A minibinder for a Pseudonocardia anti-sigma factor

Let's begin with a valine. It sits on a helix of our target, an anti-sigma regulatory factor (a Ser/Thr protein kinase) from Pseudonocardia, and several side chains of our 84-residue binder gather around it. Every structure and every verdict on binding here is computed, not measured.

Here is the target: MGPGRAAPRAAGHGHAWEIRLPAVLETLGLVRTGLRRRLAQLGWPEDAALDVLLAVNEAVSNAVEHAFPPGAPDGTVEVVAEVEPVDRQRRLRVRIRDTGRWLPRPGPEEDVNRRRGLPMMSVLMAEVLIHRGGPAPADGTVVTLLSPPVPTL

And here is the starting binder: MTRRDYIEAIKAIIRNEDDEFRVKERFRRLLRQAIRELGLDDEEIADFIMEFLEFYAEAVRAGRYSGSFLNYRFDAEDEDDDDD

Predicted structure:
Amino acid sequence: MGPGRAAPRAAGHGHAWEIRLPAVLETLGLVRTGLRRRLAQLGWPEDAALDVLLAVNEAVSNAVEHAFPPGAPDGTVEVVAEVEPVDRQRRLRVRIRDTGRWLPRPGPEEDVNRRRGLPMMSVLMAEVLIHRGGPAPADGTVVTLLSPPVPTL
Amino acid sequence: MTRRDYIEAIKAIIRNEDDEFRVKERFRRLLRQAIRELGLDDEEIADFIMEFLEFYAEAVRAGRYSGSFLNYRFDAEDEDDDDD
């Protein structure tokens, strides 16, 4: 029995790629493989695709790391990649959502700076947006990565 | 160029570029060049990015930059998305 099928599917919309997997270390490789293939299908320039893959790897690694709070191991990671027009170019919007519970919830002071992944993402991407969930259980964090624009096909 | 040459190039970019967002763009180009030329693996790439960030942070502390490209944008959660 192979790993769960998390391969991207070109849904009827044709514009989004998505994968939902358990928050485990194996997820990093599956996301990387699927997203790399999707970027190749989209004709993304190879060097720009590398930046995206590195940034997404950092975001997924962070999500997996936070899925190990005491007592509640059942987190998931969802990755959604969409192409957006930007003037006469295009960019990739990638959202990485986890359902893990962060205990304690990061304050603005220091937890962000100690997670080296956010600064690395900020170097690799044009913009990094963080949507923290409310205080309710199962509220997760969504990291949105906006790639630098690349030429359209 | 050697790894040391690339480190000096990082310093030169920061020294000579007043726009901290253009510094970021120039660093990405240098990073891609270093990856191709030196054959960097994932760990070496992360180390290279972290060295850039250390020099950038020094420039921020010295008042050369505001630190704005490391300010992550936090938006309110869209709690009512499709709850209606």
């Amino acid at each position: 029995m192979g790993p769960g099928r998390a391969a991207p599917r070109a849904a009827g919309h044709g514009h989004a790629w998505e994968i939902r997997l358990p928050a485990v270390l194996e997820t990093l490789g599956l996301v990387r493989t699927g997203l790399r293939r999707r970027l190749a299908q989209l004709g993304w320039p190879e060097d720009a695709a590398l930046d995206v893959l590195l940034a997404v790897n950092e975001a997924v690694s962070n999500a997996v790391e936070h899925a190990f709070p005491p007592g509640a191991p059942d987190g998931t990671v969802e990755v959604v990649a969409e192409v957006e027009p930007v003037d006469r170019q295009r960019r990739l919007r990638v959202r990485i959502r986890d359902t893990g519970r962060w205990l304690p919830r990061p304050g603005p002071e220091e937890d962000v700076n100690r997670r080296r992944g956010l600064p690395m993402m900020s170097v690799l991407m044009a913009e990094v947006l963080i949507h923290r969930g409310g205080p309710a259980p199962a509220d997760g964090t969504v990291v949105t990565l906006l790639s630098p624009p690349v030429p359209t096909l | 160029m050697t790894r040391r040459d690339y480190i000096e190039a990082i310093k030169a970019i920061i020294r000579n570029e007043d726009d901290e967002f253009r510094v970021k763009e120039r660093f990405r180009r240098l990073l891609r060049q270093a990856i191709r030329e030196l054959g960097l693996d994932d760990e070496e790439i992360a180390d290279f990015i972290m060295e850039f960030l250390e020099f950038y942070a020094e420039a921020v502390r010295a008042g050369r930059y505001s630190g704005s490209f490391l300010n992550y944008r936090f938006d309110a959660e869209d709690e009512d998305d499709d709850d209606d």

That valine is the target's Val123, flanked by Pro119, Met120 and Leu124. The binder's second and third helices cover this patch and reach the target's Asp47 and Asp51, while a binder loop follows the target strand around Ile130. Each step mutates the working design, our best binder so far, and is compared with it.

Step 1. We start with Phe74Met, in the loop, where phenylalanine rests against the target's Ile130 and Arg132. The prediction is equivalent binding. Methionine keeps only Ile130, so the Arg132 contact seems dispensable. The working design stays.

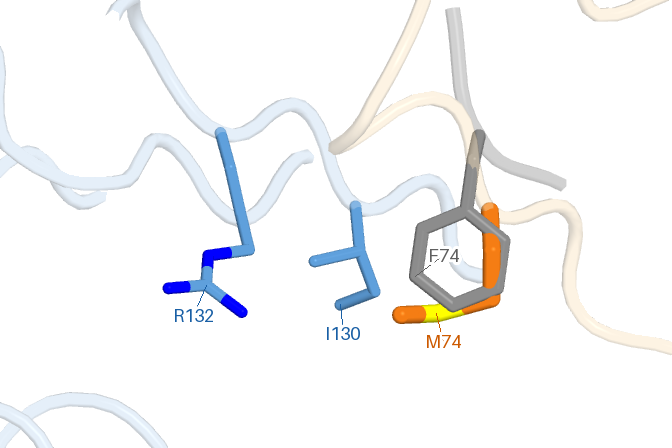
Phe74Met beside Ile130 and Arg132, with the old side chain gray, the new one orange and target residues blue. Dashes in these pictures mark polar contacts in a single prediction; the description keeps to bonds found in a majority of the models.

Step 2. Arg32Met replaces a helix 2 arginine that forms salt bridges with the target's Asp47 and Asp51. This variant is predicted to bind less strongly. Methionine touches the target's Asp47 and Leu50 but offers the carboxylates no polar partner, a likely cost. The binder's Arg28 also loses a hydrogen bond.

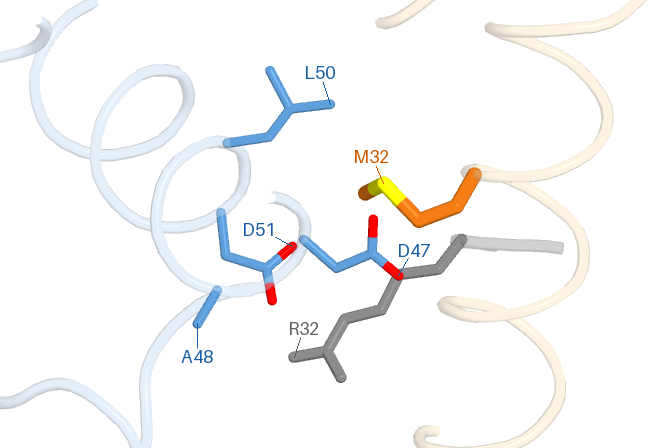
Arg32Met with target Asp47, Leu50 and Asp51.

Step 3. Glu77Gln neutralizes a loop residue that grazes the target's Arg132 and Gly133. Computed binding remains comparable. Glutamine finds no lasting partner, suggesting that this charge contributes little.

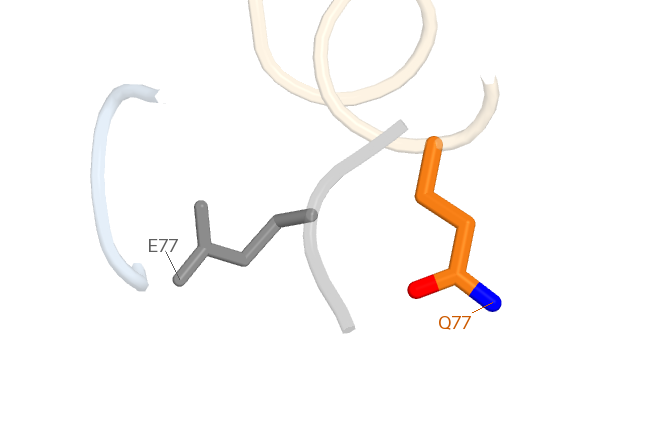
Glu77Gln, with the old binder laid onto the new pose and no target residue near enough to draw.

Step 4. Now take Phe27Trp with Phe74Val. The first phenylalanine, on helix 2, meets the target's Val123; the second meets its Ile130 and Arg132. Predicted binding is sharply reduced. No reliable pose emerges. Tryptophan may crowd the valine, but we cannot separate the two mutations.

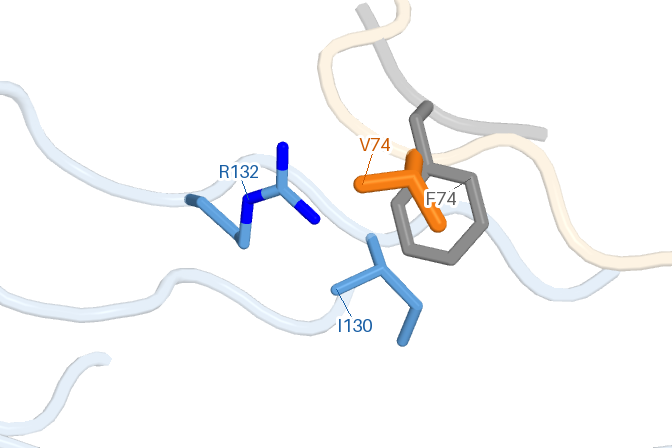
Phe74Val with target Ile130 and Arg132.

Step 5. Ile35Leu and Phe52Leu alter helix 2 and helix 3 residues that contact the target's Leu50 and Val123, respectively. Together they produce looser predicted binding. Leu35 merely brushes the target's Leu54, Leu52 has no stable contact, and the binder's Ile49 leaves Val123. Thinner hydrophobic packing probably outweighs a new hydrogen bond to the target's Ser122.

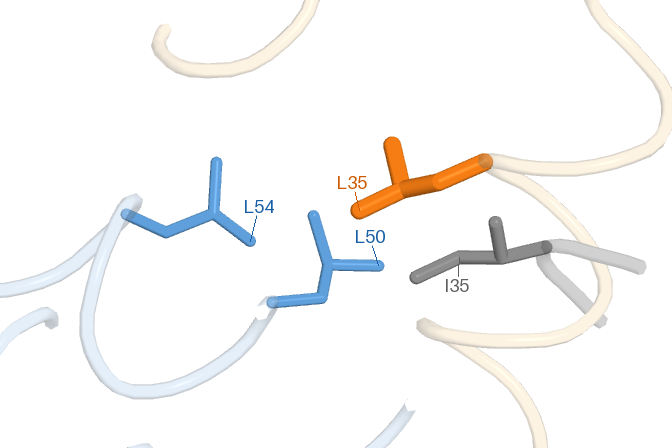
Ile35Leu with target Leu50 and Leu54.

Step 6. Leu53Val shortens a helix 3 side chain lying on the target's Pro119 and Val123, and Asp81Ile changes a tail residue with no regular partner. The variant is expected to bind more strongly. Val53 keeps only Pro119, and Ile81 stays free. The contacts don't explain the gain, and neither mutation can claim it alone. We carry both forward.

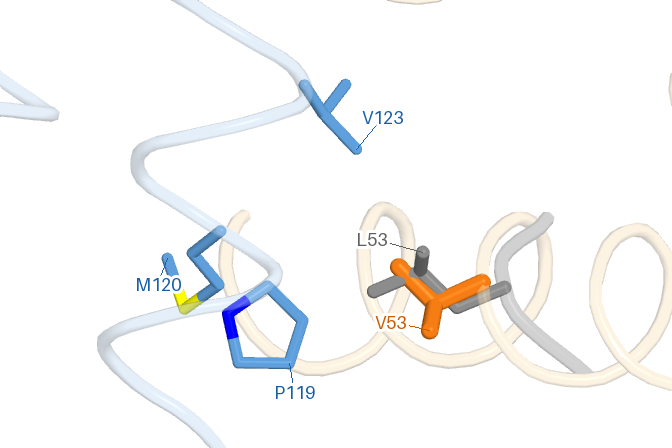
Leu53Val with target Pro119, Met120 and Val123.

Step 7. Ala57Gln lengthens a helix 3 residue that makes no sustained contact with the target. Modelled binding improves. Glutamine makes none either, but the pose shifts and the binder's Phe74 leaves the target's Arg132. The effect may be indirect. Gln57 joins the working design.

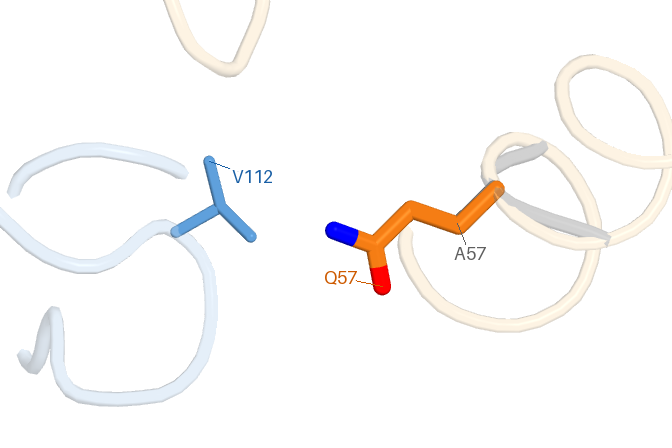
Ala57Gln near target Val112.

Step 8. Gln57Arg changes that same free residue, alongside Phe74Val, where the ring now only skims the target's Leu129 and Ile130. Predicted binding is essentially unaltered, so we keep neither. Arg57 grazes the target's Pro119, and Val74 its Ile130. Valine's being tolerated here points toward Trp27 as the trouble in step 4, though the background differs.

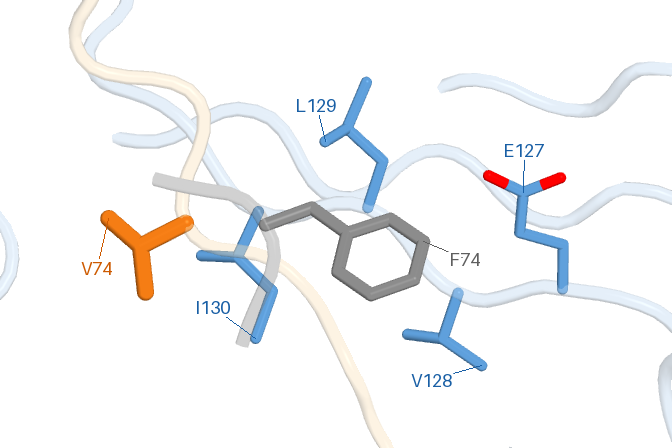
Phe74Val beside the target strand from Glu127 to Ile130.

Step 9. Phe52Arg replaces a ring lying against the target's Val123, while Gln57Ile replaces the free glutamine. The pair produces far looser predicted binding. The model cannot place the binder with confidence. Burying a charge against valine is a plausible cause, although Ile57 may contribute.

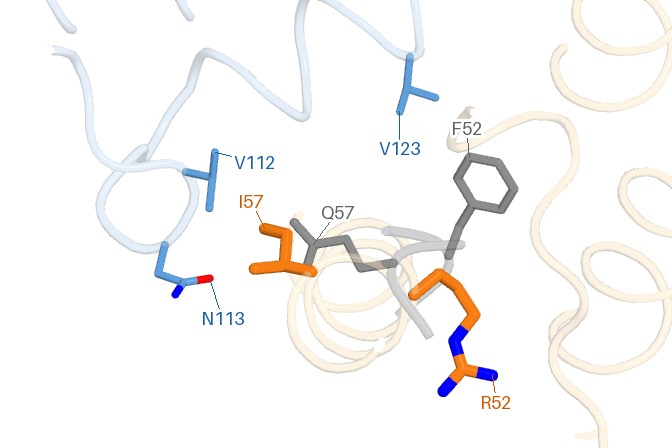
Phe52Arg and Gln57Ile, laid onto the earlier design's pose, with target Val112, Asn113 and Val123.

Step 10. Arg28Val changes a helix 2 residue with three jobs on the target: a salt bridge to Asp51, a hydrogen bond to the Val123 backbone and packing against Leu124. The variant is predicted to bind less strongly. Valine just touches Val123, and the pose moves. A new salt bridge from the binder's Asp42 to the target's Arg32 apparently cannot repay the lost polar bonds.

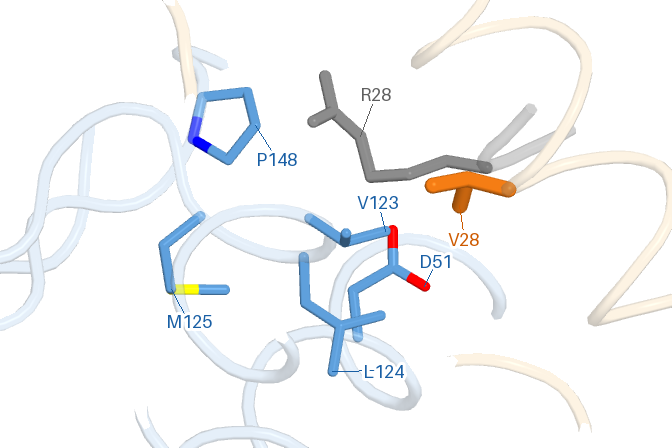
Arg28Val with target Asp51, Val123 and Leu124.

Step 11. Ile45Leu moves a methyl branch in a helix 3 residue that leans on the target's Leu54. Computed binding deteriorates severely. Leucine still touches Leu54, so the contacts leave this unexplained. Perhaps isoleucine's shape helps seat the helix.

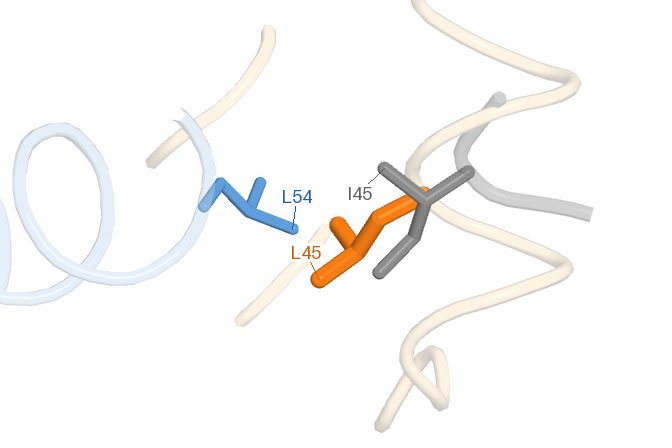
Ile45Leu with target Leu54.

Step 12. Ala46Val enlarges the next residue, whose methyl group meets the target's Met120. Predicted binding is reduced. Valine reaches both Met120 and the target's Arg116, but the binder's Ile45 loses Leu54. The extra bulk may be prying the helix away.

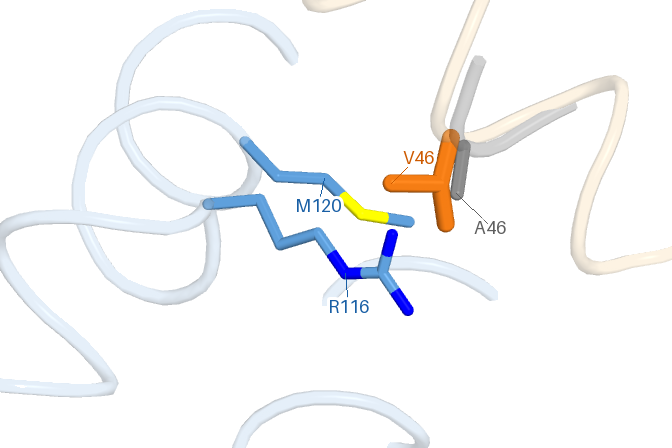
Ala46Val with target Arg116 and Met120.

Step 13. Glu77Ile revisits the loop glutamate, which now has no consistent partner. It produces looser binding in the model. Isoleucine has no partner either, so contacts give no reason. This probably exposed position may simply suit polar residues.

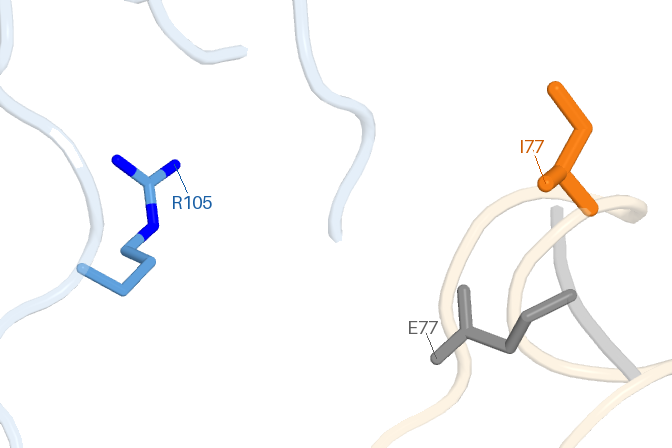
Glu77Ile near target Arg105.

Step 14. Arg32His returns to the binder arginine that lies against the target's Asp47 and pairs with its Asp51. The variant is expected to bind more strongly. Histidine contacts both aspartates and hydrogen-bonds to Asp51, while the binder's Lys24 gains a bond to the target's Ala126 backbone. Recalling methionine, we infer that a polar partner matters here more than a full charge. We keep His32.

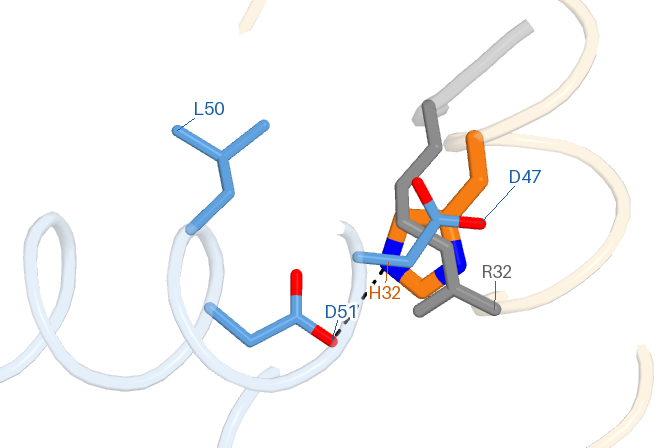
Arg32His with target Asp47, Leu50 and Asp51.

Step 15. Next come Lys24Asn and Met50Phe. The helix 2 lysine bonds to the target's backbone at Ser122, Met125 and Ala126; the helix 3 methionine lies across its Arg116 and Pro119. Modelled binding deteriorates. Asn24 bonds only to Val123, Phe50 loses Pro119, and a salt bridge and loop hydrogen bonds vanish elsewhere. Lysine's reach may be missed, but either mutation could be responsible.

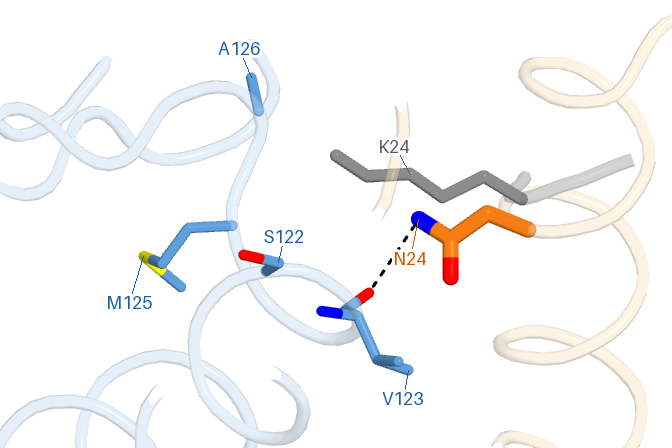
Lys24Asn with target Ser122, Val123, Met125 and Ala126.

Step 16. Phe74His puts a smaller, polar ring where phenylalanine again meets the target's Ile130 and Arg132. Predicted binding is about unchanged. Histidine touches both only lightly, further suggesting a forgiving position. Phenylalanine stays.

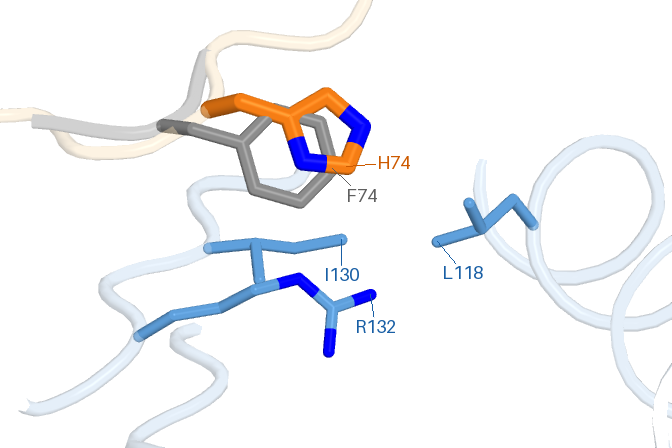
Phe74His with target Leu118, Ile130 and Arg132.

Step 17. Tyr72Trp replaces a loop tyrosine that covers the target's Leu118 and Pro119 and hydrogen-bonds to the Leu118 backbone. It produces equivalent predicted binding. Tryptophan spreads onto the target's Val112, Val128 and Ile130, but that hydrogen bond and two others disappear. The gains and losses may cancel, and we retain tyrosine.

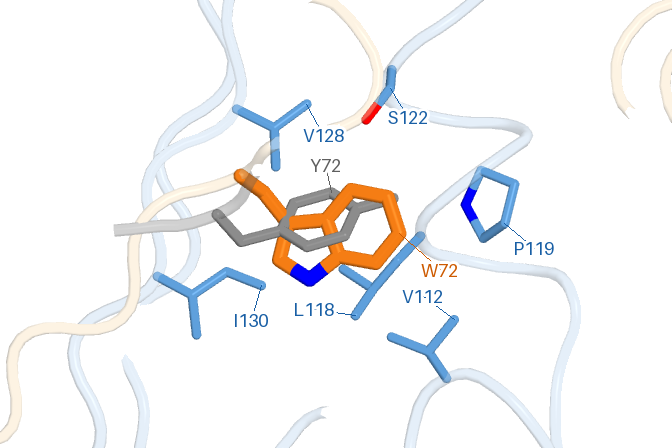
Tyr72Trp with target Val112, Leu118, Pro119, Val128 and Ile130.

Our best design, then, comes from step 14 and carries Arg32His, Leu53Val, Ala57Gln and Asp81Ile. Its modelled interface is confident, and it is predicted to bind far better than the start.

Here is its sequence: MTRRDYIEAIKAIIRNEDDEFRVKERFRRLLHQAIRELGLDDEEIADFIMEFVEFYQEAVRAGRYSGSFLNYRFDAEDEDIDDD

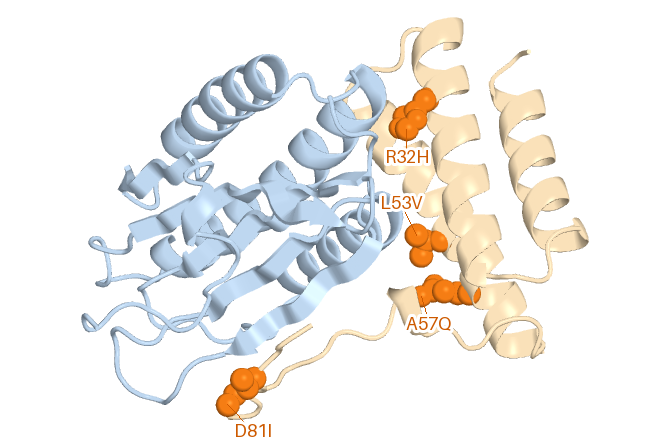
The final complex, with the target pale blue, the binder pale orange and side chains that differ from the start as orange spheres.

So what does this target want? The predictions favor a closely fitted hydrophobic cover for its Pro119, Met120, Val123 and Leu124, supplied by the binder's Phe27, Ile49, Met50, Phe52 and Val53, with a small alanine at 46 and isoleucine at 45. Around that cover they favor hydrogen-bond donors: binder Lys24 and Arg28 for the target backbone, and His32 for its Asp51. Along the target's strand, the binder loop pairs backbone to backbone, and position 74 accepts varied side chains. Glutamine at binder position 57 helps without a steady contact.

The predictions argue against nonpolar replacements at binder positions 28, 32 and 77, leucine at 45 and added bulk at 46. Less certainly, since those mutations came in pairs, they warn against enlarging Phe27, shortening Lys24, or shrinking or charging Phe52.